# Substitutions in a minibinder against a bacterial sulfur relay protein

The target is a bacterial sulfur relay protein of the TusE/DsrC/DsvC family.

Target sequence: MPIATIAGVEIEVDEEGFILEPDKWTPEIGEELAKEVGSSPMDEERWKVVHALRSYYQEYGMVPPLRQITKVTGVDMKRLYELFPYGPGKGPAKIGGLTKPAGCV

The site includes the target's helical stretch Tyr56–Tyr60, loop residues Gly61, Met62, Pro65 and Ala102, and a basic patch around Arg67 and Lys71.

Starting binder: QRLLSPLEVRRQRRGLQHAREMLADPDTGDDVEDPAPEGESEAEKAARRRRTKRQFRREIREAARNLIAPLAYNAAAQ

Predicted starting complex, target first:
């Protein structure tokens, strides 16, 4: 598996640059990944979404369905696409250091 | 396919069970909203809400399906 250096941390990543070691993630790594996917600078609204995904992952081991995110955060689908041009699911998952959601936009 | 830590396996087993519980409940997705177009009739609103519910339930099924192979691989490696 490739190893990337992100915010000074050596971390295993997949072929698309998703982190394979979620427990090594820091907000600084999140900011660096946000630059790569067009979501920089991170603000309170973007962080709310990312933290909602991380909380769900910590409980259920998966990235939540998109409409679970909109329900929990109050950030609707249109706004998610605006905040995360890389993808309303893939963007916050990558920034949050979570594994790539299979079949997700 | 990557080996998962014991913590990751526990999280994913919980996630799979939770998804199954949600899908067993026929009301799952009734409270999910999508933006409404301007001038939407009551009939159009009802149709949109049915589509939104179907989409949410499909997303749950797809998320659960994606856990099956990794969990099976990691069980075989144990």
């Amino acid at each position: 598996m490739p190893i990337a250096t992100i915010a000074g941390v050596e971390i295993e990543v997949d072929e698309e640059g998703f982190i394979l070691e979620p427990d090594k993630w820091t907000p600084e790594i999140g900011e660096e990944l946000a630059k790569e996917v067009g979501s920089s600078p991170m603000d309170e609204e973007r962080w709310k979404v990312v933290h909602a995904l991380r909380s769900y992952y910590q409980e259920y081991g998966m990235v939540p369905p998109l409409r679970q995110i909109t329900k929990v955060t109050g950030v609707d689908m249109k706004r998610l696409y605006e905040l995360f041009p890389y993808g309303p699911g893939k963007g916050p998952a990558k920034i949050g250091g979570l594994t790539k959601p299979a079949g997700c936009v | 396919q990557r080996l998962l830590s014991p913590l990751e396996v526990r999280r994913q087993r919980r996630g799979l069970q939770h998804a199954r519980e949600m899908l067993a409940d026929p009301d799952t997705g009734d409270d999910v909203e999508d933006p409404a177009p301007e001038g939407e009739s009551e009939a159009e609103k009802a149709a949109r809400r049915r589509r939104t519910k179907r989409q949410f339930r499909r997303e749950i099924r797809e998320a659960a399906r994606n856990l099956i192979a990794p969990l099976a691989y990691n069980a075989a490696a144990q």

This 78-residue minibinder meets the site mainly through two helices and their connecting loop. Structures and effects on binding are all computed rather than measured. Each variant alters the binder and is compared with the reference, the best design so far.

## Variant 1

Problem: What follows from changing arginine 11 to lysine and glutamate 59 to methionine?

Solution: The predicted effect is strongly negative, and no reliable pose emerges. In the reference, Arg11 hydrogen-bonds to the target's Gln58 backbone, and binder Glu59 forms a salt bridge with target Arg67, which uncharged methionine cannot do.

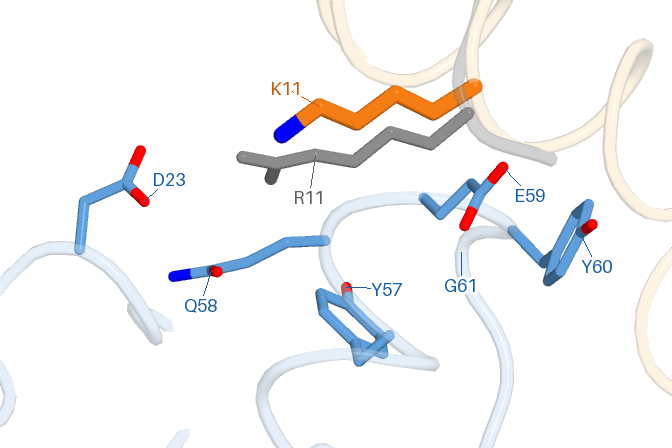
Arginine 11 (gray) to lysine (orange), overlaid on the reference pose beside target Gln58 and Glu59 (blue). Throughout, dashed lines are the polar contacts of just the one model drawn; the text follows the consensus of the predictions, so the two can differ.

## Variant 2

Problem: How do arginine 2 to asparagine and glutamate 8 to leucine fare?

Solution: They give a far poorer predicted binder. Arg2's packing against target Leu20 disappears, neither new residue holds a contact, and the binder shifts, losing hydrogen bonds to the target backbone at Gln58 and Gly61.

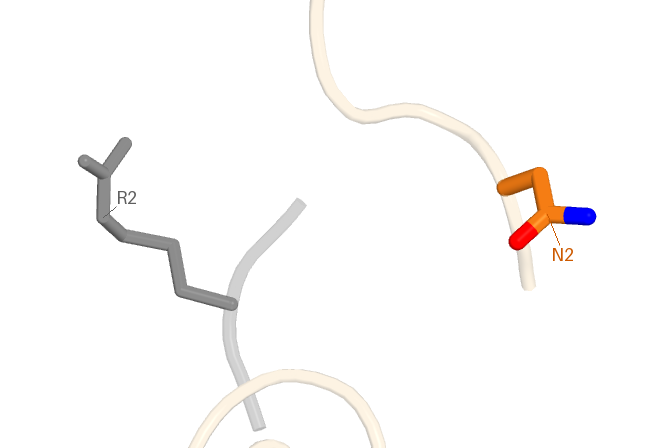
Arginine 2 to asparagine in the new pose, with no target residue nearby.

## Variant 3

Problem: What about arginine 14 to lysine with glutamate 59 to serine?

Solution: Predicted binding falls sharply, leaving the pose uncertain. Arg14 normally lies against target Glu59 and Tyr60. Serine, short and neutral, probably cannot replace the binder glutamate's bonds to target Leu66 and Arg67.

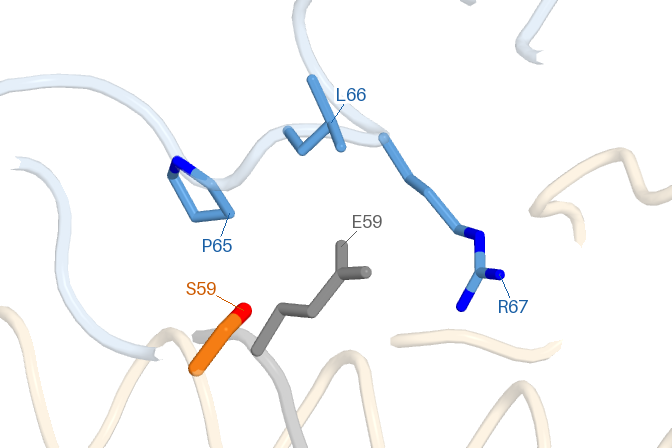
Glutamate 59 to serine, near target Pro65, Leu66 and Arg67.

## Variant 4

Problem: What results from aspartate 34 to alanine and phenylalanine 56 to leucine?

Solution: This is a much poorer predicted binder. Asp34's salt bridge to target Arg67 vanishes, as does Phe56's packing against target Arg67 and Gln68, and the binder moves.

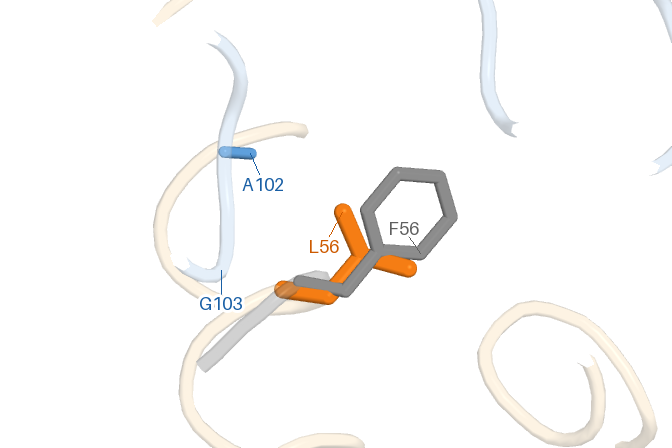
Phenylalanine 56 to leucine in the new pose, near target Ala102 and Gly103.

## Variant 5

Problem: How does aspartate 34 to tyrosine combine with isoleucine 60 to leucine?

Solution: The predicted effect is heavily negative, with no dependable pose. Ile60 only grazes target Pro65, so losing Asp34's charge beside target Arg67 seems the likelier cause, though neither substitution is tested alone.

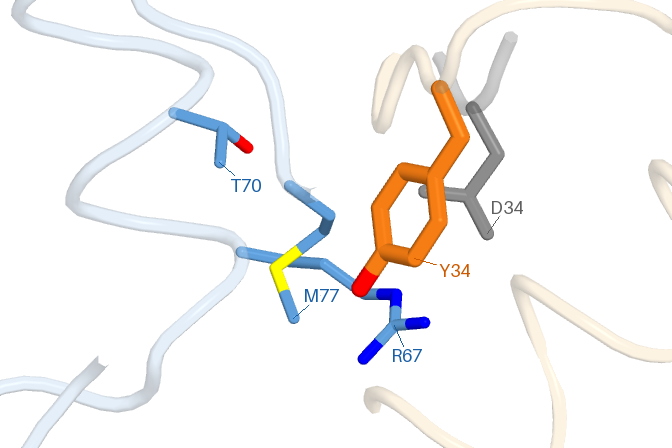
Aspartate 34 to tyrosine, overlaid on the reference pose near target Arg67, Thr70 and Met77.

## Variant 6

Problem: What do arginine 14 to isoleucine and glutamine 55 to phenylalanine do?

Solution: They greatly weaken predicted binding. Arg14 rests against target Glu59 and Tyr60, and Gln55 against target Arg67, whereas their hydrophobic replacements merely brush the surface. These positions may prefer flexible polar side chains.

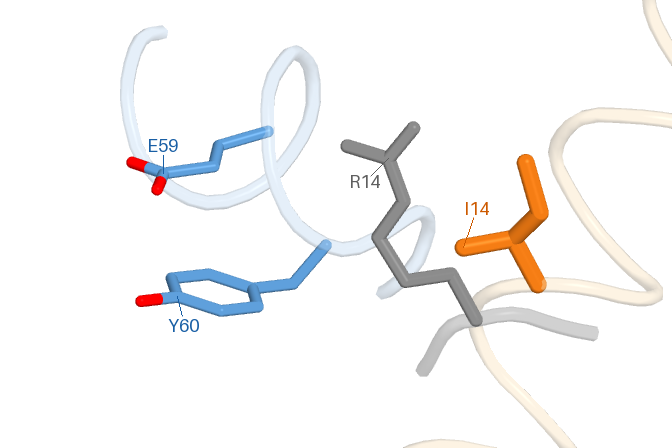
Arginine 14 to isoleucine, beside target Glu59 and Tyr60.

## Variant 7

Problem: What follows from phenylalanine 56 to histidine and glutamate 62 to tryptophan?

Solution: The predicted effect is positive, and both substitutions enter the reference. His56 keeps a ring against target Arg67 and also meets target Pro65. Where Glu62 has no lasting contact, Trp62 lies along target Pro101–Cys104 and hydrogen-bonds to the Ala102 backbone. That added surface plausibly helps, but the two contributions cannot be separated.

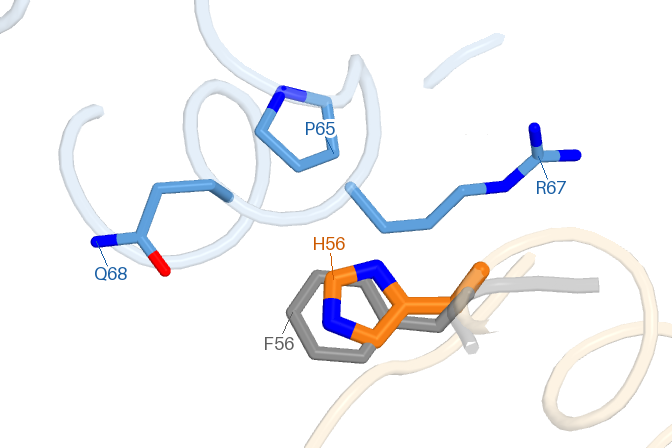
Phenylalanine 56 to histidine, beside target Pro65, Arg67 and Gln68.

## Variant 8

Problem: How do alanine 19 to leucine and glutamate 59 to aspartate fare?

Solution: They make a better predicted binder, which becomes the reference. Ala19 scarcely reaches target Met62, while the larger Leu19 packs against both Met62 and Pro65, probably burying more hydrophobic surface. Asp59 gives up glutamate's contacts with target Pro65 and Leu66 but preserves the salt bridge to Arg67.

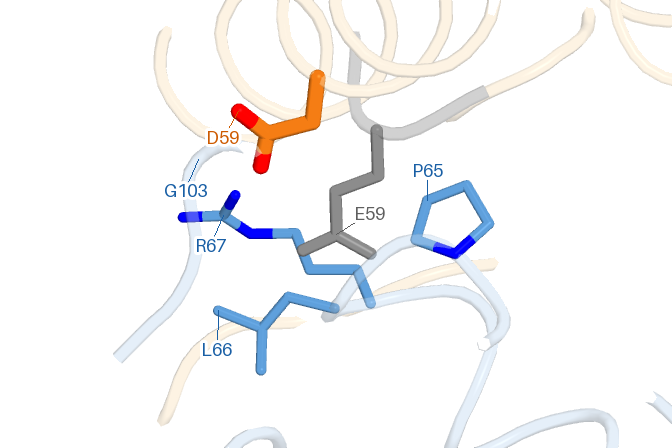
Glutamate 59 to aspartate, near target Pro65, Leu66 and Arg67.

## Variant 9

Problem: What about arginine 11 to isoleucine with aspartate 34 to glutamate?

Solution: The predicted effect is strongly negative. In a shifted pose, Ile11 touches target Tyr60 in place of Gln58 and Glu59. Glu34 loses the bridge to target Arg67 despite keeping the charge, suggesting that length also matters.

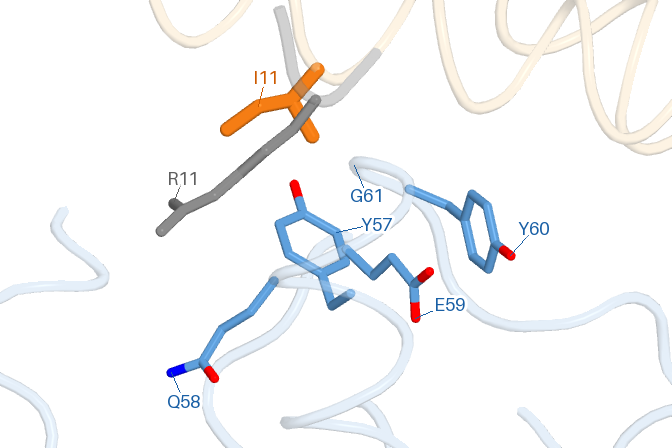
Arginine 11 to isoleucine, beside target Tyr57–Gly61.

## Variant 10

Problem: What results from glycine 15 to tyrosine and valine 32 to tryptophan?

Solution: A far poorer predicted binder results, without a trustworthy pose. Gly15 sits near target Tyr60 and Met62, and Val32 fits against target Arg67 and Lys71. Large rings may crowd either spot.

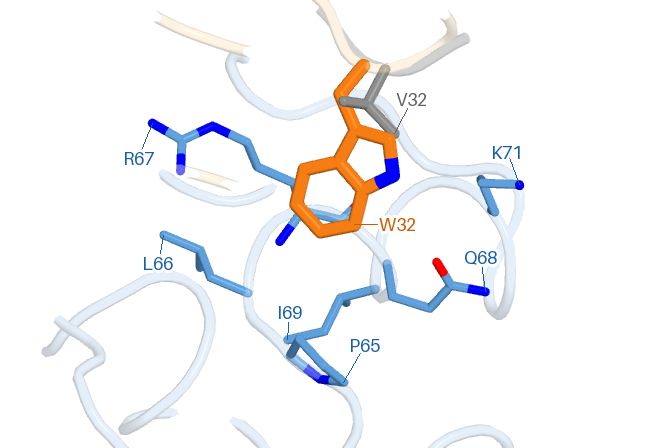
Valine 32 to tryptophan, overlaid on the reference pose near target Arg67 and Lys71.

## Variant 11

Problem: What do aspartate 31 to asparagine and histidine 56 to glutamate do?

Solution: Their predicted effect is negative. Neutral Asn31 forfeits the salt bridge to target Lys71. Glu56 trades ring packing for a hydrogen bond to target Gln68, and Asp34's bridge to target Arg67 also goes.

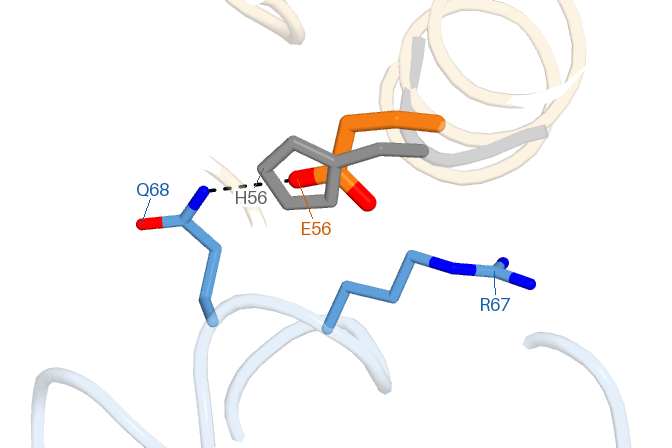
Histidine 56 to glutamate, beside target Arg67 and Gln68.

## Variant 12

Problem: How does glutamine 12 to alanine combine with glycine 15 to arginine?

Solution: Predicted binding drops steeply, and the binder cannot be placed reliably. Alanine cannot reproduce Gln12's hydrogen bond to the target's Gly61 backbone, and arginine may be too bulky for position 15.

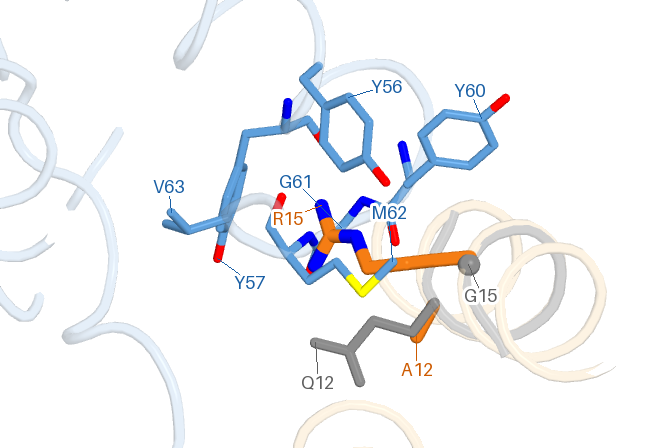
Glutamine 12 to alanine and glycine 15 to arginine, overlaid on the reference pose near target Tyr60–Met62.

## Variant 13

Problem: What about arginine 11 to threonine with proline 70 to serine?

Solution: This is a better predicted binder, and both substitutions carry forward. Thr11 packs against target Glu59 and Tyr60, giving up arginine's hydrogen bond to the target's Gln58 backbone. Position 70 has no stable target contact either way. The contacts do not clearly explain the gain.

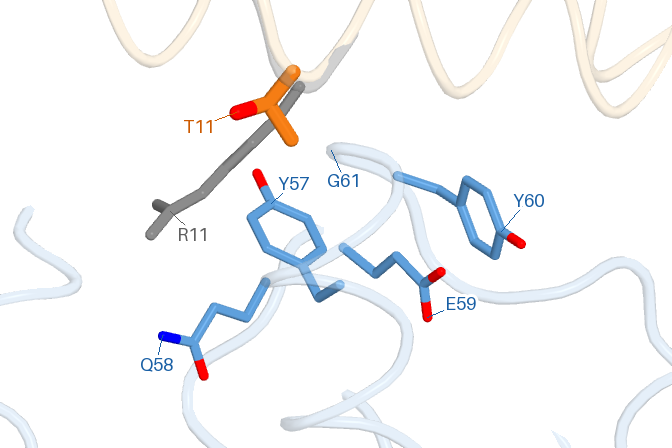
Arginine 11 to threonine, beside target Tyr57–Gly61.

## Variant 14

Problem: What follows from threonine 11 to isoleucine and leucine 67 to phenylalanine?

Solution: The predicted effect is large and negative. Ile11 keeps target Tyr60 but loses target Glu59, while Phe67 spreads from target Met62 onto Gly61. Binder Gln12 and Leu19 lose their contacts with those last two residues, perhaps displaced by the ring.

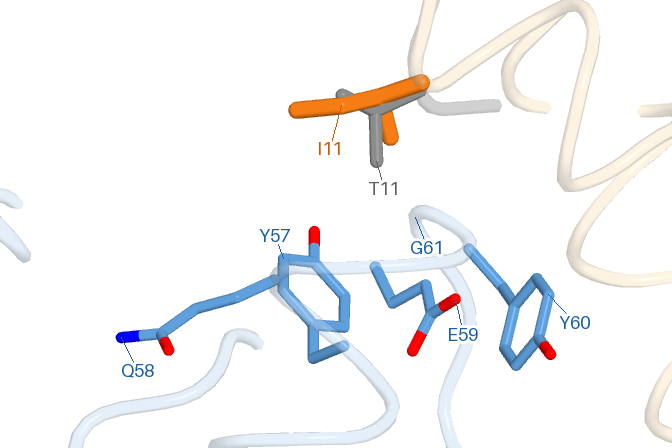
Threonine 11 to isoleucine, beside target Tyr57–Gly61.

## Variant 15

Problem: How do leucine 19 to isoleucine and alanine 63 to leucine fare?

Solution: They yield a poorer predicted binder. Leu63 presses on target Met62 and Pro65, which alanine only skims, but binder residues 19 and 60 both lose Pro65. The new packing may come at its neighbors' expense.

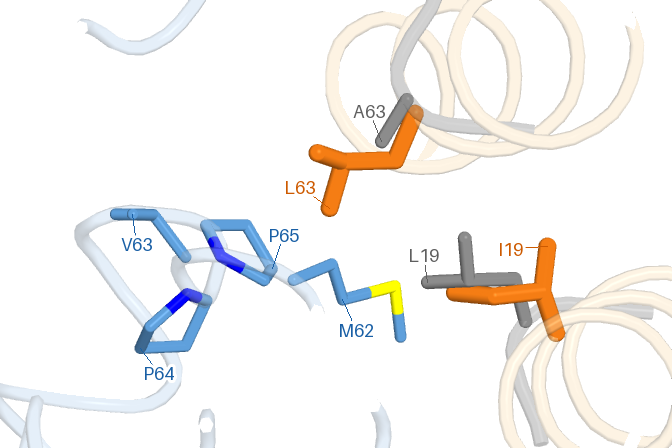
Leucine 19 to isoleucine and alanine 63 to leucine, beside target Met62–Pro65.

## Variant 16

Problem: What results from alanine 63 to leucine and leucine 67 to methionine?

Solution: The predicted effect is negative. Leu63 again gains packing against target Met62 and Pro65, and Met67 retains leucine's contact with target Met62. These contacts leave the decline unexplained, although both variants carrying Leu63 fare worse.

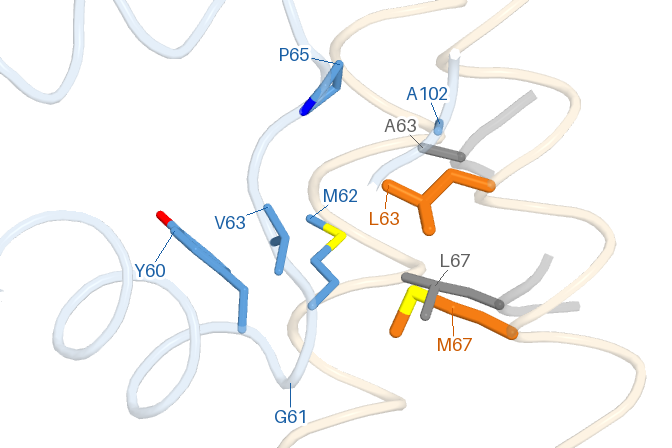
Alanine 63 to leucine and leucine 67 to methionine, near target Met62 and Pro65.

## What the predictions favor

Variant 13 is the best overall, a far better predicted binder than the start, with a confidently modelled interface. It carries Thr11, Leu19, His56, Asp59, Trp62 and Ser70.

Final binder: QRLLSPLEVRTQRRGLQHLREMLADPDTGDDVEDPAPEGESEAEKAARRRRTKRQHRRDIRWAARNLIASLAYNAAAQ

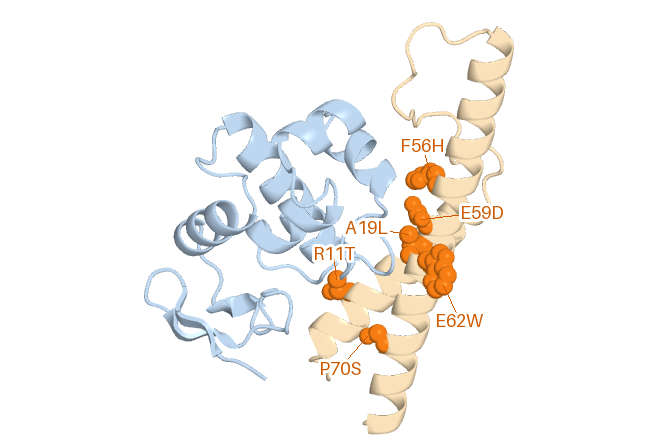
The final complex, with the target pale blue, the binder pale orange and substituted side chains as orange spheres.

Because substitutions come in pairs, individual preferences are inferences. At the target's basic patch, the predictions favor short acids: binder Asp34 and Asp59 for Arg67, and Asp31 for Lys71. The binder supports these with compact Val32, polar Gln55 and a ring at 56.

Target Met62 and Pro65 suit medium aliphatic side chains, supplied by binder Leu19, Ile60 and Leu67. Along target Glu59–Gly61, the predictions favor the binder's small Thr11, hydrogen-bond donors Gln12 and Arg14, and the His18 ring. Binder Trp62's early contacts are absent from the final interface, so its role is uncertain.

In the binder, the predictions argue against neutralizing the three acids, lengthening Asp34, placing isoleucine at 11, or adding bulk at 15, 32, 63 or 67.